Q: The target is an HD/PDEase domain-containing protein from Eubacteriales.

Target sequence: MTKLEYAIYFATKAHAGQKRKSEDVDMIYHPFIVGMLLKNYGLRDEVVIAGILHDVVEDTKYTERDIEDIFGLEVKNLVLYASEPDKSLSWEERKKHTIECSRTIPYEAKLIICADKISNLDTLYKDLMEQGEKVWLNLNRGKELQQWYYEELLKSIRENEEDNELFRRYEEILEKIFS

Starting minibinder: MDFKTAFLLFLAMVMARYGFDDIDDDDDIDDLIELARKFLSGDEDDPEDVKEALDEAAEKLDEDELIKLAEKFADKHPEFRHAIDILIDIFKKN

The two are predicted to dock like this:
């Protein structure tokens, strides 16, 4: 069994039984979508594995030490770069911190964050097409602050970076949702 | 691992987790789902049995059949429909 195959098994078990907004689907399928976006872009296995595992430390009982012991130091570091800070902070404080910190993280971690946001935005776009503007009522902040966050985060991760297909896809989805 | 095999593994795991009783007469897919169910429940600790069943099912299942399988799962579990549509889109672009 490859480390990538085991990461799929591990993430599925680690996220099992977790609650999300209205349904338990996002916690199971989202890590896999992130991993597949990174794999389709042609990134090495450690980056793909870190994409699959990026919410495990943040959202499950498993720790960064568990990730290091099972998948190695590099995967652990990539997961931590993609993780959000202290959840006791306000929504605005967490997002400002993520925008600022994401400017200076390693390129591969920026791509994990990019794939994570593509997955979230793809889901939001499909919900918007089916439900219309009432999708914004299900979020902690309205459309304007969501737009601010996603746009500022894209600016942050692409700062001083060569353009690529993942950054363009992120931007394209933003235009579909917010234009 | 290629996208077809990765996608099939994911489908087997969610089918085992959320239930999927209405599968065509493909014994290899049934075997994969049953082994995934045992693995998730803790009745099976050896992931190599799931790996063997995965490789057998992936060898026989073409891309169109995998998409149809994913669509059937989404029909039974509409809460997965958006995720399955996104994954199919990624898969077709590969």
């Amino acid at each position: 069994m490859t480390k990538l195959e085991y990461a799929i098994y591990f993430a599925t078990k680690a996220h099992a039984g977790q609650k999300r907004k209205s349904e338990d689907v996002d916690m199971i399928y989202h890590p896999f979508i992130v991993g597949m976006l990174l794999k389709n872009y042609g990134l090495r296995d450690e980056v793909v594995i870190a994409g699959i595992l990026h919410d495990v430390v943040e959202d499950t009982k498993y720790t960064e030490r568990d990730i290091e012991d099972i998948f190695g130091l590099e995967v652990k570091n990539l997961v931590l770069y993609a993780s959000e800070p202290d959840k006791s902070l306000s929504w605005e404080e967490r997002k400002k911190h993520t925008i600022e910190c994401s400017r200076t993280i390693p390129y591969e971690a920026k791509l994990i964050i990019c794939a994570d946001k593509i997955s979230n935005l793809d889901t939001l776009y499909k919900d918007l097409m089916e439900q219309g503007e009432k999708v914004w009522l299900n979020l902690n902040r309205g459309k304007e602050l969501q737009q601010w966050y996603y746009e500022e985060l894209l600016k942050s991760i692409r700062e001083n970076e060569e353009d690529n297909e993942l950054f363009r896809r992120y931007e394209e989805i933003l235009e579909k949702i917010f234009s | 691992m290629d996208f077809k095999t990765a996608f099939l593994l994911f489908l087997a795991m969610v089918m085992a987790r959320y239930g999927f009783d209405d599968i065509d007469d493909d014994d290899d897919i049934d075997d994969l789902i049953e082994l995934a169910r045992k693995f998730l429940s803790g009745d099976e600790d050896d992931p190599e049995d799931v790996k063997e069943a995965l490789d057998e099912a992936a060898e026989k299942l073409d891309e169109d059949e995998l998409i149809k399988l994913a669509e059937k799962f989404a029909d039974k579990h509409p809460e997965f429909r958006h995720a399955i549509d996104i994954l199919i889109d990624i898969f077709k672009k590969n």

A: All structures and outcomes here are computed predictions, with no binding measurements behind them.

Q: What does L9M+M13Q do in the binder's first helix?

A: It is a poorer predicted binder than the starting design, which remains the reference, meaning the best design so far. M9 keeps leucine's contacts with target E5 and I8 and also reaches Y9. Q13 stays against target Y9 and T12, adding a hydrogen bond to T12. These added contacts do not explain the decline.

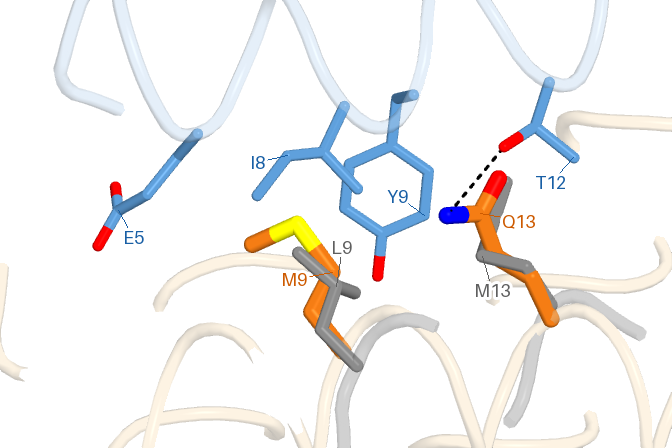
L9M+M13Q near target E5, I8, Y9 and T12, with old side chains gray, new ones orange and target residues blue. Here and below, any dashes link polar atoms that lie close in one sampled model; the text goes by what most predictions agree on, which may be fewer bonds.

Q: What about F3W+D85E, in the first and fifth helices?

A: Predicted binding is essentially unchanged, so neither replacement is kept. F3 rests on target M36, while the larger tryptophan also covers F32, G35, K39 and V48. E85 turns a glancing contact with target K126 into a salt bridge. Possibly offsetting this, binder M1 loses its backbone hydrogen bond to target K39, and binder A6 leaves M36.

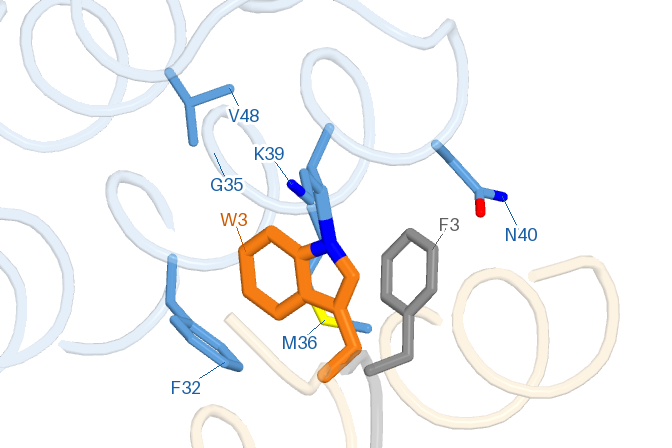
F3W with target F32, G35, M36, K39 and V48.

Q: And H82K+K93S, both in the fifth helix?

A: This mutant is favored by the calculation and becomes the reference. H82 lies against target K126; lysine keeps that contact and forms a salt bridge with D127. Serine removes a positive charge near target R169 and hydrogen bonds to N40. Both changes make chemical sense, but their contributions cannot be separated.

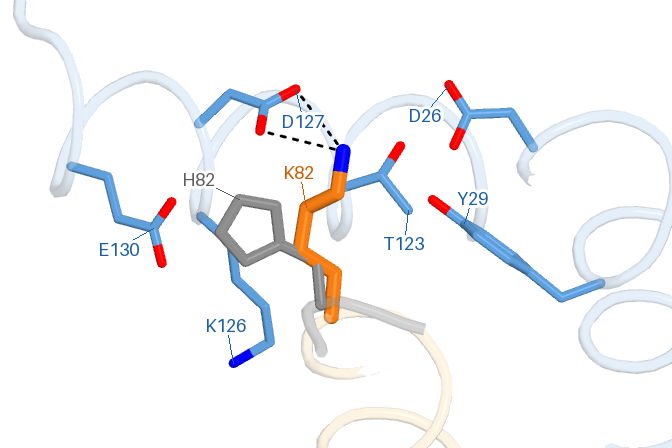
H82K with target T123, K126 and D127.

Q: How does L9F+A83G fare?

A: It is predicted to boost binding, so the new reference carries both replacements along with H82K+K93S. F9 retains target E5 and I8 and adds Y9. Methionine reached Y9 too, so any benefit may come from the ring's shape. In the fifth helix, A83 sits against target Y29, whereas glycine only grazes Y29 and I33. Losing the methyl group might let the helix settle, as binder K82 now meets target T123.

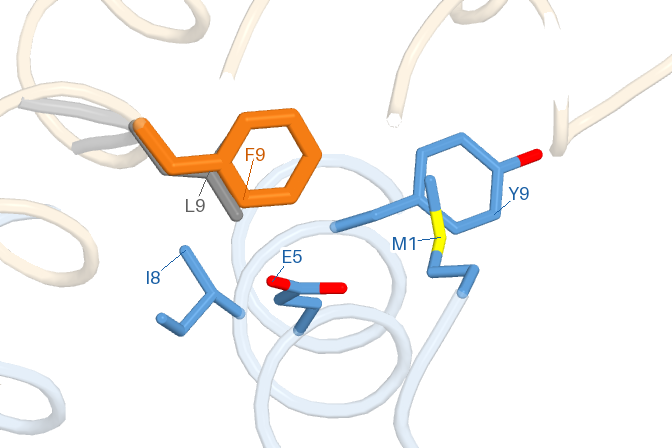
L9F with target E5, I8 and Y9.

Q: What happens with A6F+P47L, in the first and third helices?

A: The calculation strongly disfavors it. A6 fits against target F32 and M36, but phenylalanine touches only M36, perhaps for lack of room. L47 meets target M1 as proline does. The binder also repositions, with its own M1 trading target L4, E5 and the K39 hydrogen bond for M36 and N40.

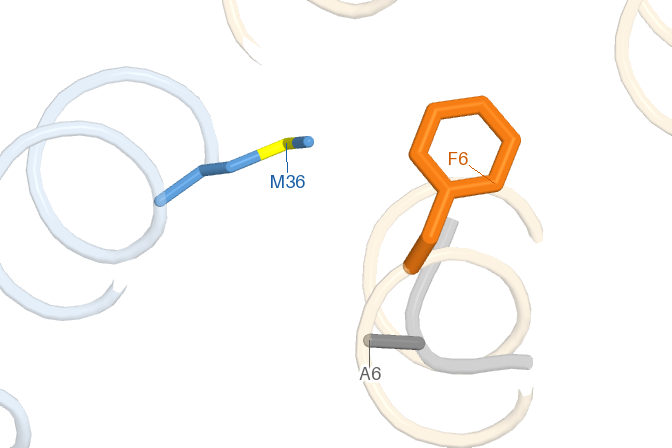
A6F beside target M36, with the old binder overlaid on the new pose.

Q: And Y18A+P47L?

A: This is a poorer predicted binder than the reference. Y18, in the first helix, only brushes target I28, and alanine makes no lasting contact. L47 still touches target M1, yet the binder moves again, and its M1 swaps partners in the same way. That repetition casts suspicion on P47L.

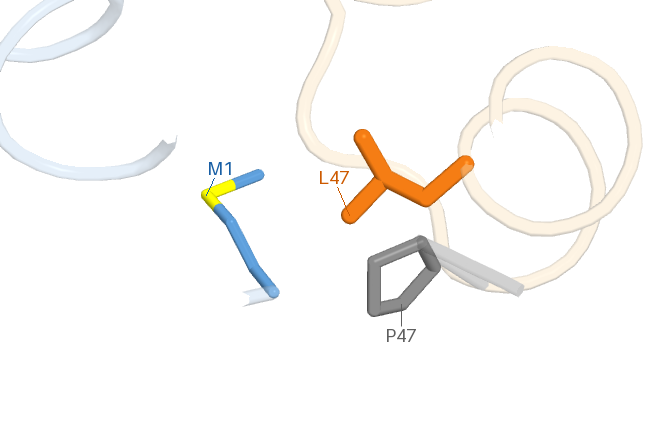
P47L beside target M1, with the old binder overlaid on the new pose.

Q: What comes of F10A+D85E?

A: It is predicted to diminish binding sharply. The F10 ring in the first helix spans target I28, Y29 and F32, while alanine reaches only F32. Binder A6 and F7 also lose target F32, and binder F80 loses Y29. E85 again pairs with target K126. Since D85E appeared earlier without a net penalty, the missing hydrophobic ring is the likelier cause.

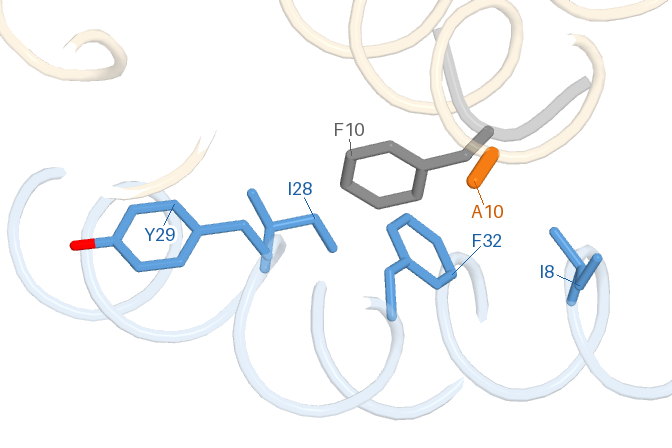
F10A with target I8, I28, Y29 and F32.

Q: How about F7V+F39Y, in the first and second helices?

A: The pair is disfavored by the calculation. Position 7 touches target F32 before and after, and position 39 keeps target M1 and Y9. Valine offers less surface and tyrosine adds a polar hydroxyl, but the unchanged partners leave the result unexplained.

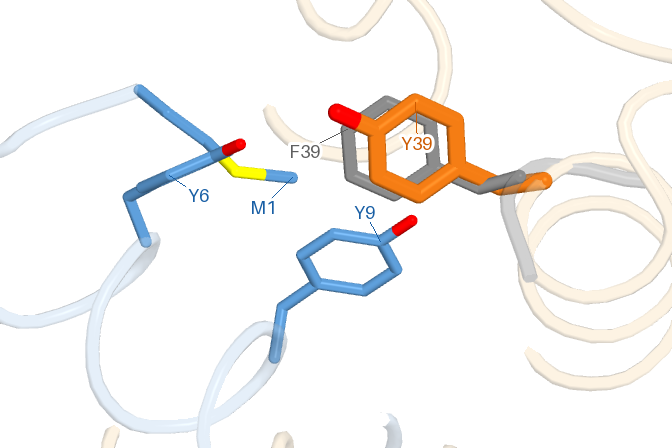
F39Y with target M1, Y6 and Y9.

Q: What does I33V+P47L do?

A: It makes a much poorer predicted binder. Binder position 33, in the second helix, has no stable target contact with either side chain. L47 stays by target M1, but the binder is displaced and its M1 again loses L4, E5 and K39. Every P47L mutant so far moves like this, suggesting that proline's rigid ring helps set the placement. I33V might additionally loosen the binder's own fold.

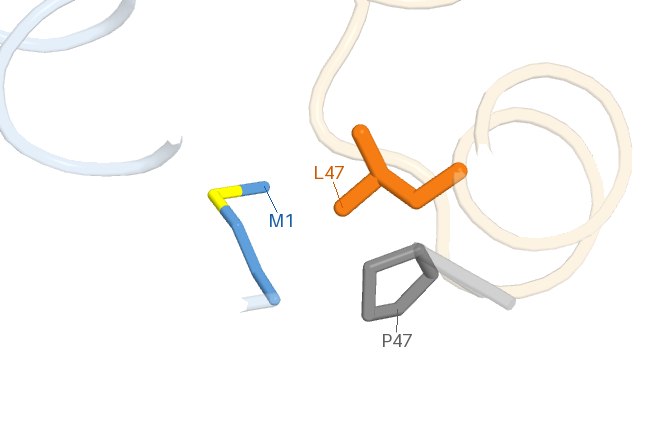
P47L and target M1, with the old binder superimposed on the new pose.

Q: And D85E+S93R?

A: The calculation is about neutral on it, and the reference stays. E85 forms its salt bridge with target K126, while R93 gives up serine's hydrogen bond to N40 and puts positive charge near R169 again. The effects may cancel, or both may be small.

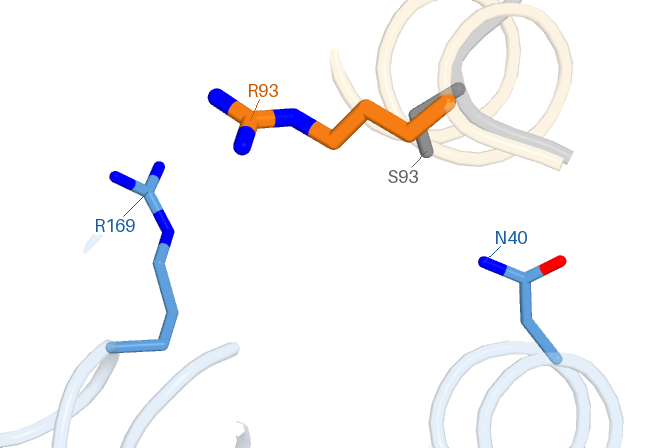
S93R with target N40 and R169.

Q: What about R17Y+P47Y?

A: This mutant is predicted to diminish binding. In the first helix, Y17 keeps arginine's contact with target A16 and adds a hydrogen bond to its backbone. Y47 still touches target M1, but binder V50 and K51 lose that residue, as does the hydrogen bond from binder E48. The bulky ring plausibly disturbs the cradle around the target's N-terminus.

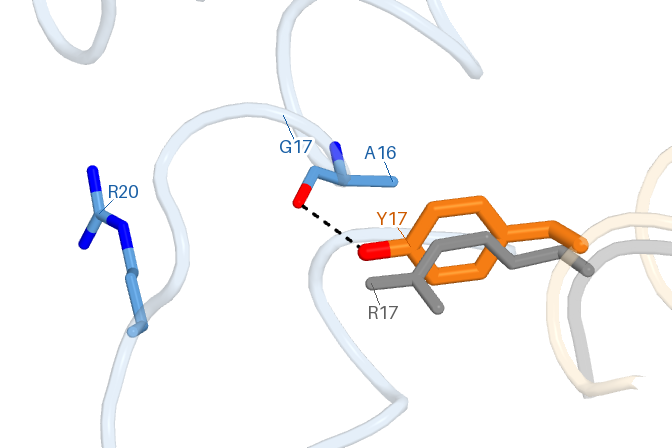
R17Y with target A16, G17 and R20.

Q: How does F80L+I86M fare in the fifth helix?

A: It is a poorer predicted binder. F80 covers target V25, I28 and Y29, whereas leucine holds only V25. M86 keeps isoleucine's partners, target I33, D122 and K126, and adds S119, while binder K82 loses its packing against D127. Reduced aromatic coverage is a reasonable explanation, though I86M may share the cost.

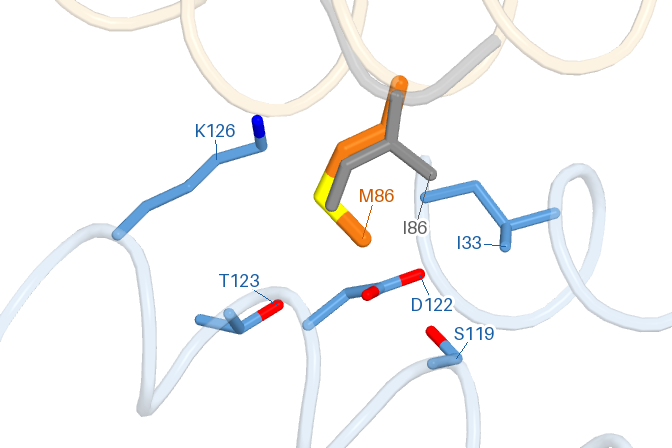
I86M with target I33, S119, D122 and K126.

Q: And L54A+F80Q?

A: The calculation disfavors it by a wide margin. In the third helix, L54 leans on target E5, which alanine no longer holds. Q80 exchanges the ring's packing against target V25, I28 and Y29 for hydrogen bonds to D26 and Y29. Binder F39 and V50 also lose target M1. The new polar bonds apparently cannot make up for the nonpolar surface removed at these positions.

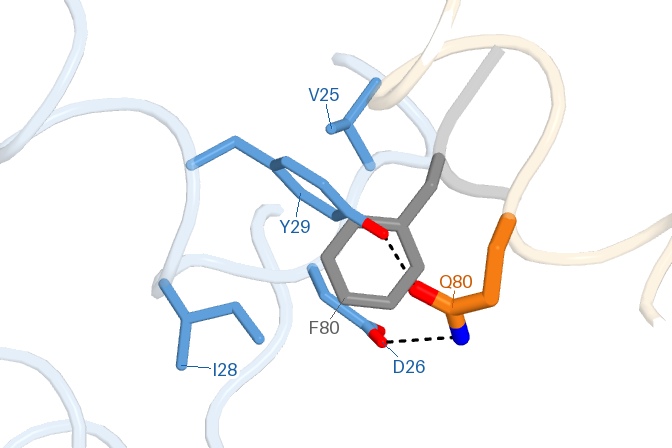
F80Q with target V25, D26, I28 and Y29.

Q: What happens with F9Y+L87F?

A: Predicted binding is greatly diminished. Tyrosine at binder position 9 keeps target E5 and I8 but loses the target's Y9. In the fifth helix, F87 adds target Y29 to leucine's F32, I33 and M36, while binder A6 and F7 come away from F32. Both replacements add bulk, so crowding at either site could be responsible.

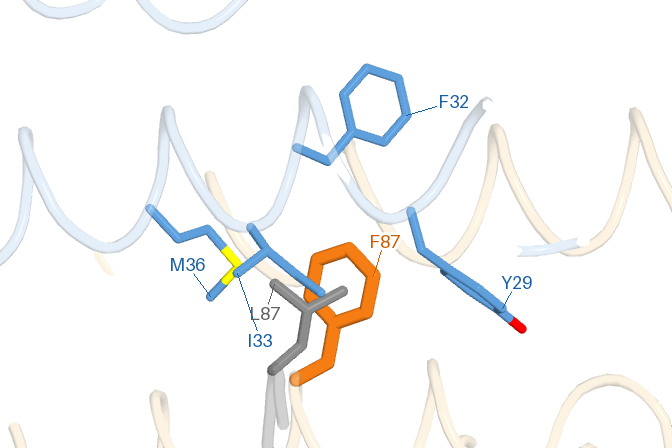
L87F with target Y29, F32, I33 and M36.

Q: What about L54E+E79V?

A: This is a far poorer predicted binder. E54 replaces leucine's packing against target E5 with a nearby like charge. In the fifth helix, E79 lies along target V25, which the shorter valine scarcely reaches. The binder shifts, its M1 losing target E5 and K39 and its F3 losing M36. Repulsion may contribute, but the alanine mutant also suffered, so losing leucine may itself matter.

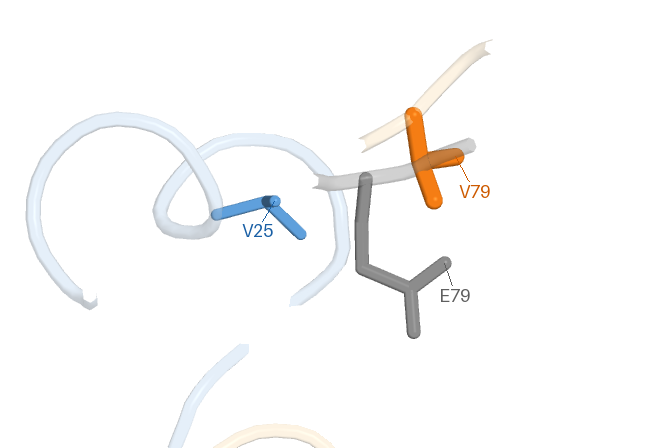
E79V beside target V25.

Q: Which design is best overall?

A: The one carrying L9F+A83G+H82K+K93S, a far better predicted binder than the start, with a confidently modelled interface.

Its sequence is: MDFKTAFLFFLAMVMARYGFDDIDDDDDIDDLIELARKFLSGDEDDPEDVKEALDEAAEKLDEDELIKLAEKFADKHPEFRKGIDILIDIFKSN

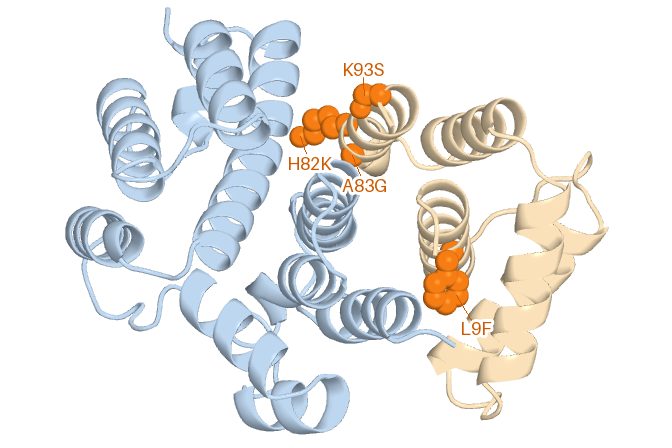
The final complex, with the target pale blue, the binder pale orange and side chains that differ from the start as orange spheres.

Q: What does this target want from a binder?

A: The predictions favor a closely fitted hydrophobic center, although paired replacements make each position's role an inference. Binder F10 and F80 supply rings for target I28 and Y29, while a small A6, F7 and a medium-sized L87 fit around F32. Binder F9 lies against target E5, I8 and Y9, favored together with glycine at 83.

At the target's N-terminus, the predictions favor keeping binder F39, P47 and V50 around M1, with nonpolar L54 and positive K51 beside E5. At the interface's edge, they favor the pairing of binder K82, a positive partner for target D127, with S93, a small hydrogen-bonding partner for N40.

They disfavor mutants that shrink the central rings, enlarge positions 6 or 87, replace P47, or put alanine or a negative charge at 54. Extra hydrogen bonds and salt bridges bring no reliable predicted gain, especially when the existing packing is lost.